Antibody substitutions against a ubiquitin-like domain from Erythranthe guttata

A phenylalanine on a β-strand marked the middle of this site on the target, a ubiquitin-like domain-containing protein from Erythranthe guttata. Strand isoleucines and a charged loop lay to one side, and a charged helix to the other. The binder was an antibody Fv. All structures and binding outcomes here were computed, and none was measured.

Target sequence: MAAAGAQRVKEEKSEIIILNIQYNETGGQKYSFSTFTDVPLKEIFRKFCNNQDLIYGSIRFMIDGDRIRETQTPRDLKLEDGDLIDAFNDQIGGGCW

Starting design: VH: QVQLVQSGAEVKKPGSSVKVSCKVSGGSFDTYAINWVRQAPGQGLEWMGRILNGLGTANYAQKFQGRVTITADESTSTAYMELSSLRSEDTAVYYCARISFYKDEEIWGQGTMVTVSS VL: DIQMTQSPSSLSASVGDRVTITCQASQDIRIFLNWYQHKPGKAPNLLISDALNRQTGVPSRFSGSGSGTHFTFTISSLQPEDIATYYCQHLKSVDSYTFGQGTKLEIK

Predicted starting complex, target first:
Amino acid sequence: MAAAGAQRVKEEKSEIIILNIQYNETGGQKYSFSTFTDVPLKEIFRKFCNNQDLIYGSIRFMIDGDRIRETQTPRDLKLEDGDLIDAFNDQIGGGCW
Amino acid sequence: QVQLVQSGAEVKKPGSSVKVSCKVSGGSFDTYAINWVRQAPGQGLEWMGRILNGLGTANYAQKFQGRVTITADESTSTAYMELSSLRSEDTAVYYCARISFYKDEEIWGQGTMVTVSS
Amino acid sequence: DIQMTQSPSSLSASVGDRVTITCQASQDIRIFLNWYQHKPGKAPNLLISDALNRQTGVPSRFSGSGSGTHFTFTISSLQPEDIATYYCQHLKSVDSYTFGQGTKLEIK
């Protein structure tokens, strides 16, 4: 008997993936983090900052030239296992306009 | 200090259901997962499923799919595991465990003995 | 499902001995494997995460290694308090966090 009128809502399963954070201040060293595709990226960003003795708000996290917002998940950004996120110190004042 | 406190021991008849609670107290607003693991007498550890705090998404071991429901109430910081259609082989100690993604911490509840007997 | 096979099923060793327990996965699980210690009357205790990462407060005599399908857990110098059953668990797939059958460790 065919399922009448039921449209399966597309649900993507939570998966564990490894993401790499490449930090400019360490000469581009990569730091690997396991995370779930439906968990906000801020969790691994906070973990990265804590491991490096950095203030969370002092680091800019980027992918493909775009800043990542802390509430975005790997699923939101369509990240895959092994993907690379760039980390930079946010610019602190220093005589610039 | 994060602590996980589970509900008390239960004695159930075959065919009934049991709902075990796991209250998370103390700690932070971190995103975390609550896992459920059981151990029957003389047997090894068996993973049943997990739920992500705040998202409501649960995943279940294939063996328990259709019989287990894992939920959470954020307002009381309590997770629940309900196992239906109980059989004698479901007699076990049931544990909840909290995995914090931020702090690399894993904290376990004290366990809940569920006895299924005719 | 991914099957986890531990060796040996049980083990007796003397205080000070080096103890090795292995875990074999039926499929490639990369590094997504945890090692637990479980003592009677207590909750399981996570010792090693992601194959090699010793948890905070875990003595340095405990270590893990491996990737892919073959994993090793080592106690470099067995102590009396290490009597327990040890389990590996894969975390490769969220619908199948299967434990190995366990290795019961006793002191001679």

Numbering is sequential along each chain. Antibody residues are marked heavy or light, and unmarked residues are the target's. At the start, heavy Phe101 packed on Phe36, Val39 and Glu43, while heavy Asp30 and Asp104 paired with Arg46 and Lys47 of the helix. Light Phe32 covered Ile16, Ile18 and Ser34. Each round was compared with the working design, the best so far.

Round 1. Light Y97Q, in CDR-L3, made predicted binding much stronger and entered the working design. Tyrosine and glutamine both only grazed Phe36, so direct contacts did not explain the gain.

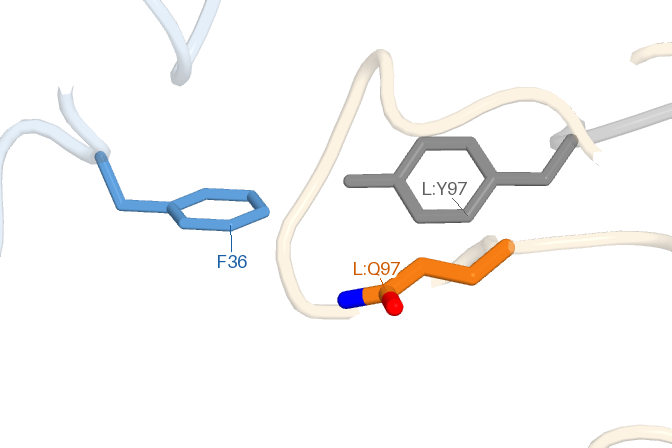
Light Y97Q near Phe36, with the old side chain gray, the new one orange and target residues blue. These views use one predicted model apiece and draw its polar contacts as dashes; only those that persist from model to model count as bonds in the text.

Round 2. Heavy D30N with light I31L and K92E was strongly disfavored by the calculation. Heavy Asp30 had formed a salt bridge with Arg46, light Ile31 had packed on Ile18, and light Lys92 had shared a backbone hydrogen bond with Glu15. The variant could not be placed reliably. Removing the partner of Arg46 or adding acid beside a glutamate-rich loop could each have contributed.

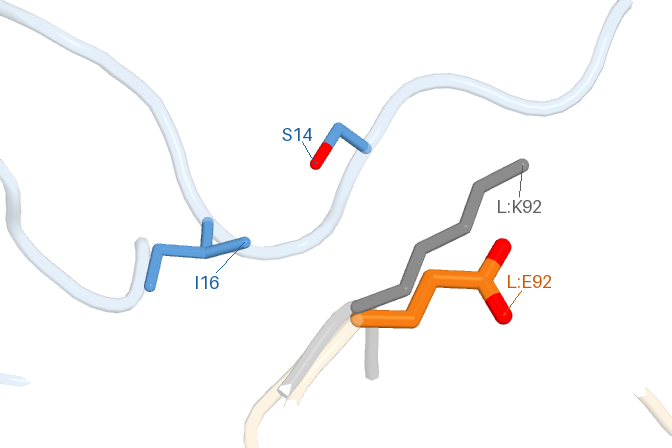
Light K92E with Ser14 and Ile16, the variant overlaid on the earlier pose.

Round 3. Heavy F101A and Y102R, in CDR-H3, were predicted to be very harmful. The phenylalanine had packed on Phe36, Val39 and Glu43, and the tyrosine on Glu43, Arg46, Lys47 and Asn50. No dependable binding arrangement emerged. Alanine offers little packing surface, and arginine would face basic residues, but these effects were not separated.

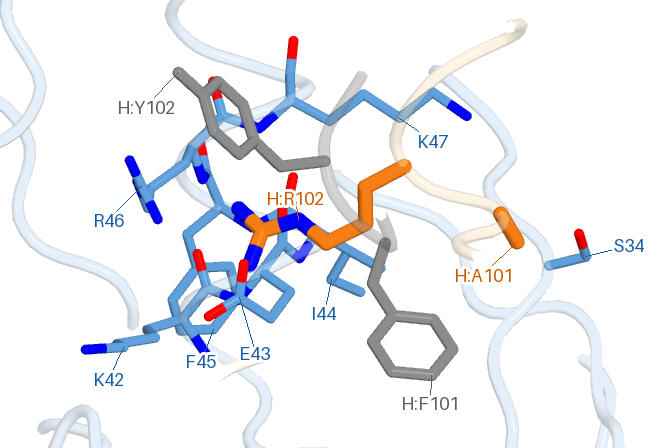
Heavy F101A and Y102R with Ser34 and Lys42 through Lys47, overlaid on the earlier pose.

Round 4. With heavy F101L alone, the modelled interaction got much weaker. Leucine kept Phe36 but lost Val39 and Glu43. Heavy Thr31 also stopped packing on Glu43, and heavy Tyr102 on Asn50. Spanning strand and helix apparently took the broad ring, beyond simple hydrophobicity.

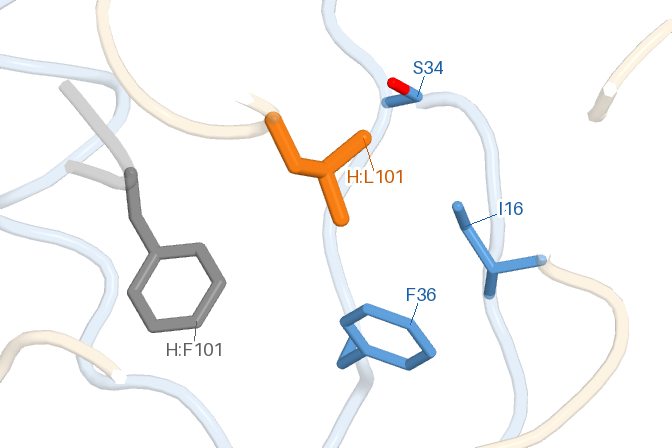
Heavy F101L with Ile16, Ser34 and Phe36, the old binder overlaid on the new pose.

Round 5. Heavy Y102F was predicted to be harmless but no improvement, so tyrosine stayed. Phenylalanine lost Glu43 while still packing on Arg46, Lys47 and Asn50. The hydroxyl seemed dispensable, as expected for a ring resting against the hydrocarbon stems of long side chains.

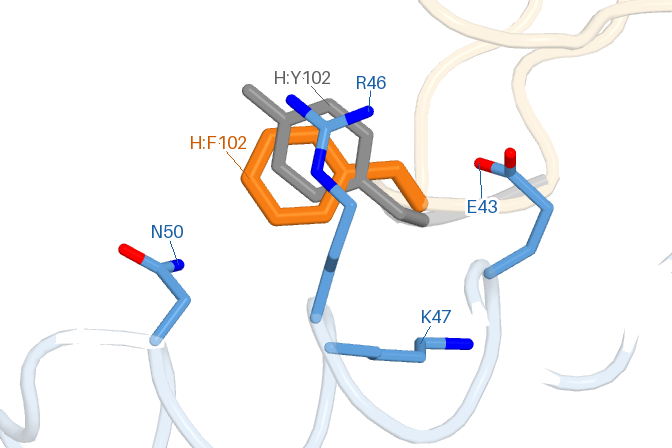
Heavy Y102F beside Glu43, Arg46, Lys47 and Asn50.

Round 6. Light Q97I left predicted binding much weaker. Glutamine had brushed Phe36, whereas isoleucine made no lasting contact. Since glutamine also outdid tyrosine, a slender polar side chain may suit this position, although the contacts offered little explanation.

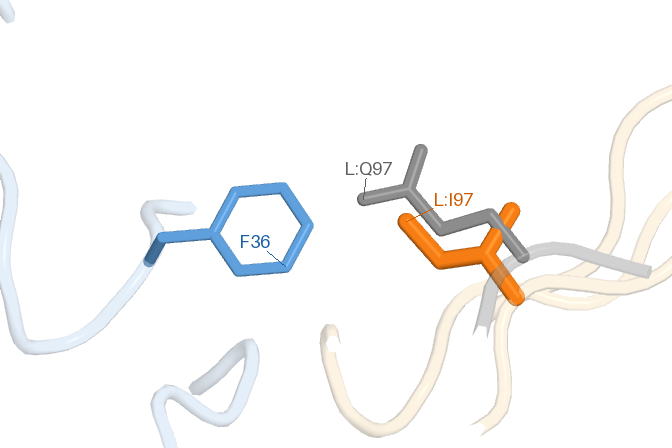
Light Q97I near Phe36.

Round 7. The calculation strongly disfavored heavy D30W with Y102E. Together they removed the acid paired with Arg46 and the ring lying along the helix, and the variant's position on the target was uncertain. Glutamate might have complemented Arg46 and Lys47, but it would also have approached Glu43.

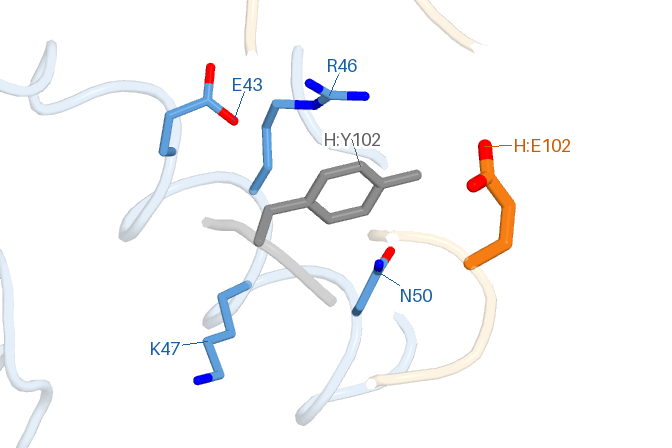
Heavy Y102E with Glu43, Arg46, Lys47 and Asn50, overlaid on the earlier pose.

Round 8. Heavy F29S and I99F were predicted to be helpful, and both joined the working design. Heavy Phe29 in CDR-H1 had skimmed Arg46, but neither its replacement nor either residue at heavy 99 in CDR-H3 held a steady contact. Light Leu91 gained packing on Ile16, while heavy Asp30 came near the like-charged Glu43. The benefit was probably indirect, perhaps through loop shape.

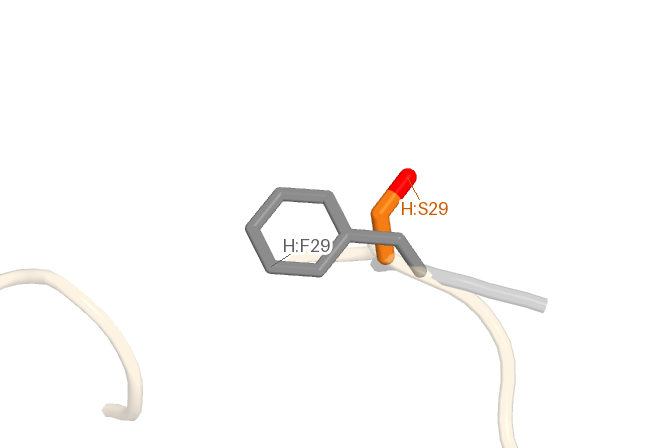
Heavy F29S, with no target residue close enough to draw.

Round 9. Heavy D30R with light D50K made the modelled interaction much weaker. Arginine replaced the salt bridge to Arg46 with a meeting of positive charges. Light Lys50 kept the hydrogen bond to Ser34. Light Val94 gained a backbone bond to Ser14, and light Leu91 lost its Ile16 packing. Repulsion at Arg46 was a plausible cause, though not isolated.

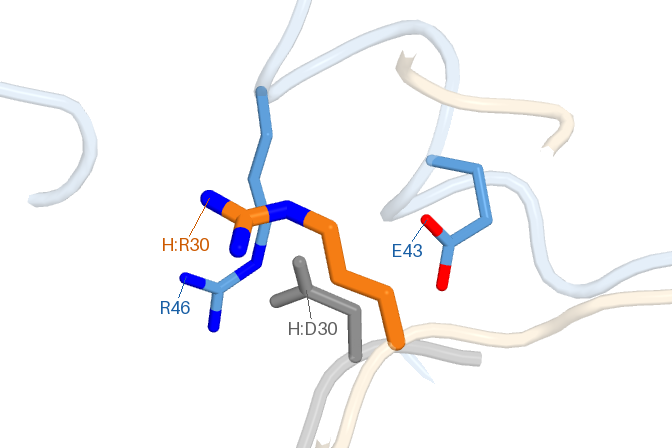
Heavy D30R beside Glu43 and Arg46.

Round 10. Heavy T31R, in CDR-H1, was predicted to be very harmful. Threonine had packed on Glu43 and hydrogen-bonded to it through both backbone and side chain. The arginine variant yielded no trustworthy placement despite its complementary charge, suggesting that a close fit mattered more here.

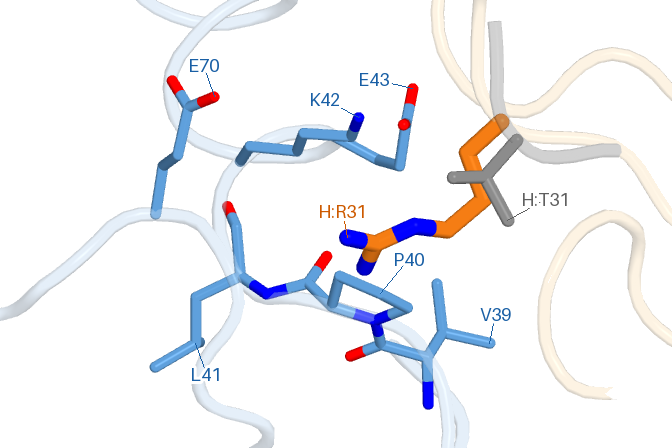
Heavy T31R with Val39 through Glu43 and Glu70, overlaid on the earlier pose.

Round 11. Predicted binding was much weaker with heavy R50L and light D95N. Heavy Arg50 in CDR-H2 had by now formed a salt bridge with Asp38, which leucine could not replace. Light Asn95 hydrogen-bonded to Lys13, where the aspartate had no stable contact. Packing also disappeared between heavy Leu52 and Asp38, heavy Tyr102 and Asn50, and light Leu91 and Ile16. The new bond apparently could not offset these losses.

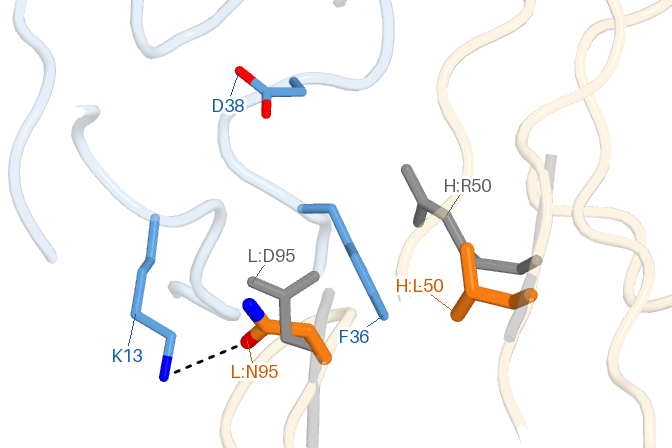
Heavy R50L and light D95N with Lys13, Phe36 and Asp38.

Round 12. Light I29V, A51L and S93T were favored by the calculation, and all entered the working design. Light positions 29 and 51 had no steady target contact before or after. Light Thr93 packed on Glu15, where serine had only grazed Glu15 and Phe36. Light Gln27 gained packing on Glu11 and a hydrogen bond to the Glu12 backbone, and light Lys92 formed a salt bridge with Glu11. Better engagement of this acidic loop may explain the shared gain.

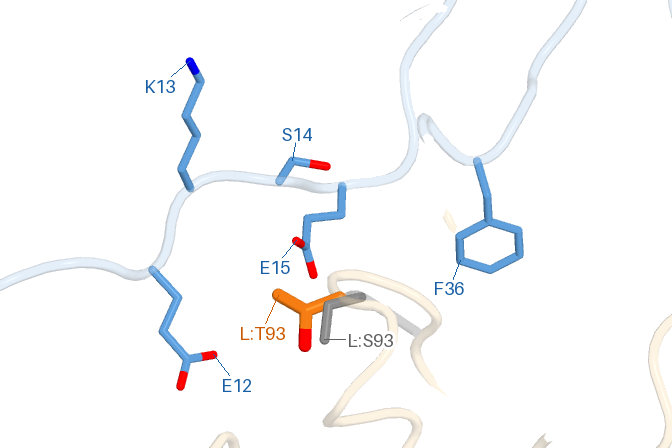
Light S93T with Glu12 through Glu15 and Phe36.

Round 13. Heavy D104T with light L91F weakened the modelled interaction greatly. Threonine reduced the Lys47 salt bridge to a hydrogen bond. Light Phe91 packed on Ile16 and Phe36, which leucine had only brushed, and heavy Thr31 and light Val94 gained packing on Pro40 and Phe36, respectively. However, light Gln27 left the acidic loop and light Lys92 lost its bond to the Glu12 backbone. Extra central packing seemed unable to repay the polar losses.

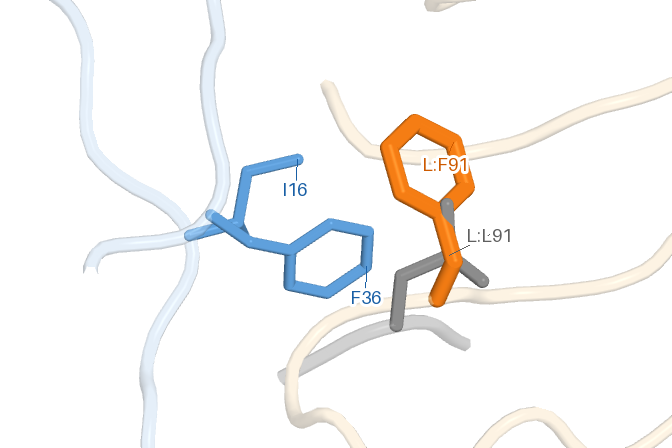
Light L91F beside Ile16 and Phe36.

Round 14. Light F32E, in CDR-L1, was predicted to be harmful. The ring had covered Ile16, Ile17, Ile18 and Ser34, while glutamate reached only Ile16. Light Arg30 gained a bond to the Ile16 backbone and light Val94 packed on Phe36, but a carboxylate was probably a poor cover for this nonpolar strand.

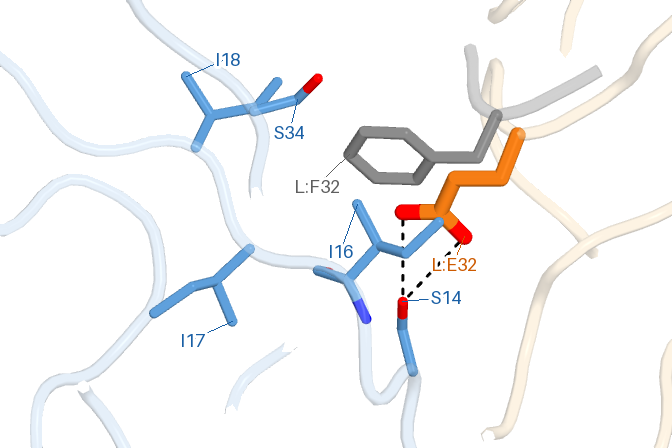
Light F32E with Ser14, Ile16, Ile17, Ile18 and Ser34.

Round 15. Heavy L52I and L55R with light T93S left predicted binding about the same and were not kept. Heavy Ile52 retained Asp38 but lost Val39. Heavy Arg55 remained peripheral, brushing Thr73 as well as Asp38 and Pro40. Light Ser93 still packed on Glu15, suggesting that threonine's methyl group was not essential.

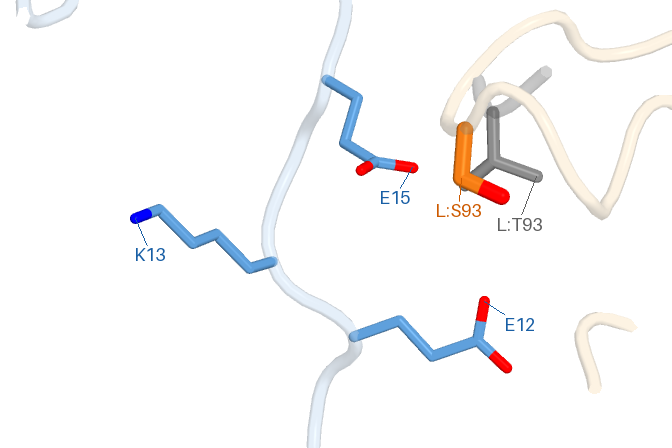
Light T93S with Glu12, Lys13 and Glu15.

Round 16. Heavy T31N and L52M were strongly disfavored by the calculation. Asparagine packed on Pro40 and Glu43 and kept a side-chain bond to Glu43, but lost the backbone bond. Methionine kept Val39 and lost Asp38. Heavy Tyr102 gained a backbone bond to Glu43 and light Val94 engaged Ser14, yet heavy Phe101 lost Phe36 and light Gln27 left the acidic loop. These distant changes suggested a shift of the whole antibody.

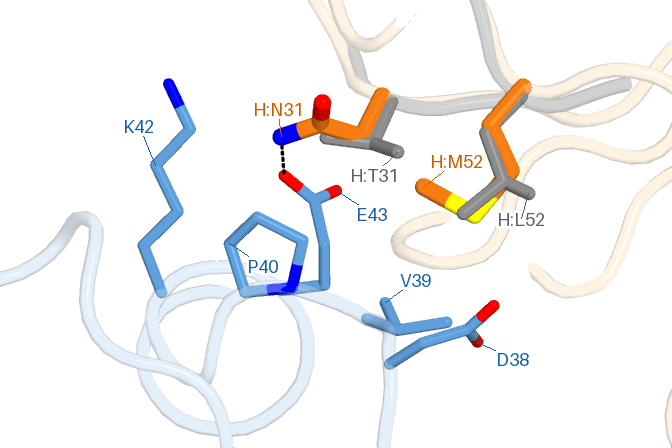
Heavy T31N and L52M with Asp38, Val39, Pro40, Lys42 and Glu43.

Round 17. With heavy L52I and light T93S and V94P, predicted binding was weaker. Heavy Ile52 only grazed Asp38 and Val39, and light Ser93 kept Glu15. Proline packed on Ser14, Glu15 and Phe36 but, lacking an amide hydrogen, could not keep valine's backbone bond to Glu15. Light Gln27 lost the acidic loop and light Lys92 its Glu11 salt bridge. Proline was the likeliest cause, since the other substitutions had been tolerated in round 15.

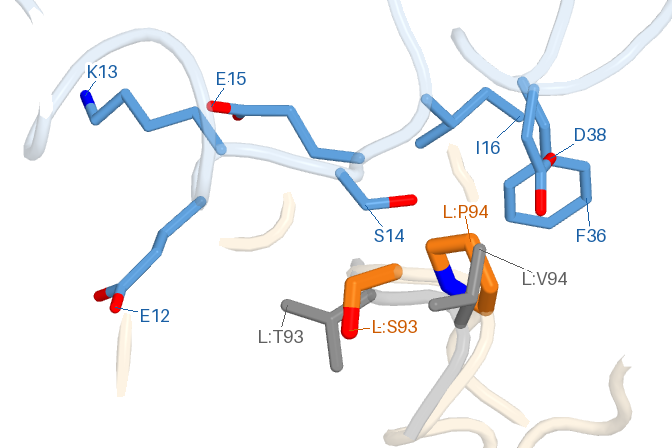
Light T93S and V94P with Glu12 through Ile16, Phe36 and Asp38.

Round 18. Heavy Y102F and D104L with light L91F were predicted to be very harmful. Heavy Phe102 preserved the helix packing, but heavy Leu104 abandoned Lys47. As in round 13, light Phe91 packed on Ile16 and Phe36, heavy Thr31 and light Val94 added packing, and light Gln27 and Lys92 lost acidic-loop contacts. Both rounds combined light L91F with loss of heavy Asp104, so their effects remained entangled.

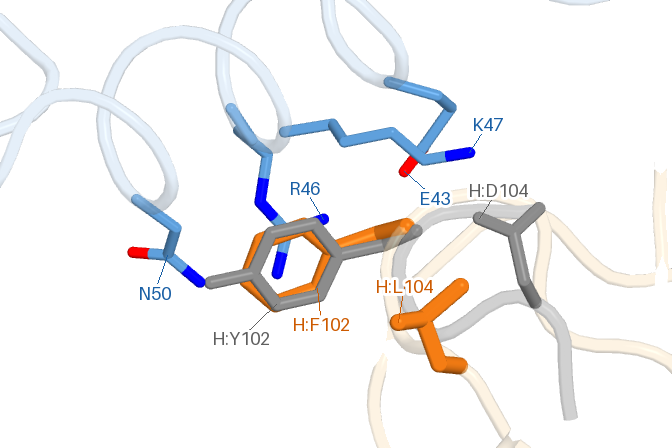
Heavy Y102F and D104L with Glu43, Arg46, Lys47 and Asn50.

The best design came from round 12, carrying heavy F29S and I99F and light I29V, A51L, S93T and Y97Q. Its interface was modelled confidently, and its predicted binding was much stronger than at the start.

Final design: VH: QVQLVQSGAEVKKPGSSVKVSCKVSGGSSDTYAINWVRQAPGQGLEWMGRILNGLGTANYAQKFQGRVTITADESTSTAYMELSSLRSEDTAVYYCARFSFYKDEEIWGQGTMVTVSS VL: DIQMTQSPSSLSASVGDRVTITCQASQDVRIFLNWYQHKPGKAPNLLISDLLNRQTGVPSRFSGSGSGTHFTFTISSLQPEDIATYYCQHLKTVDSQTFGQGTKLEIK

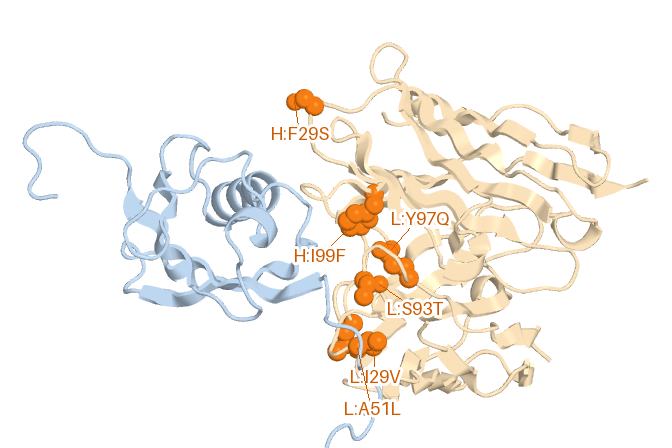
The final complex, with the target pale blue, the antibody pale orange and substituted side chains as orange spheres.

For this target, the predictions favored aromatic rings at heavy 101 across Phe36, Val39 and Glu43, at heavy 102 along the helix, and at light 32 over the strand isoleucines. They favored a compact threonine at heavy 31 against Glu43, and glutamine at light 97. With less certainty, because these positions changed only in combinations, they favored acids at heavy 30 and 104 for Arg46 and Lys47, and arginine at heavy 50 for Asp38. The preferred design also held the Glu11 to Glu15 loop through light Gln27, Lys92, Thr93 and the Val94 backbone. The calculations argued against shrinking or charging the rings, enlarging heavy 31, breaking complementary charge pairs, and trading the loop's polar contacts for extra packing near Phe36.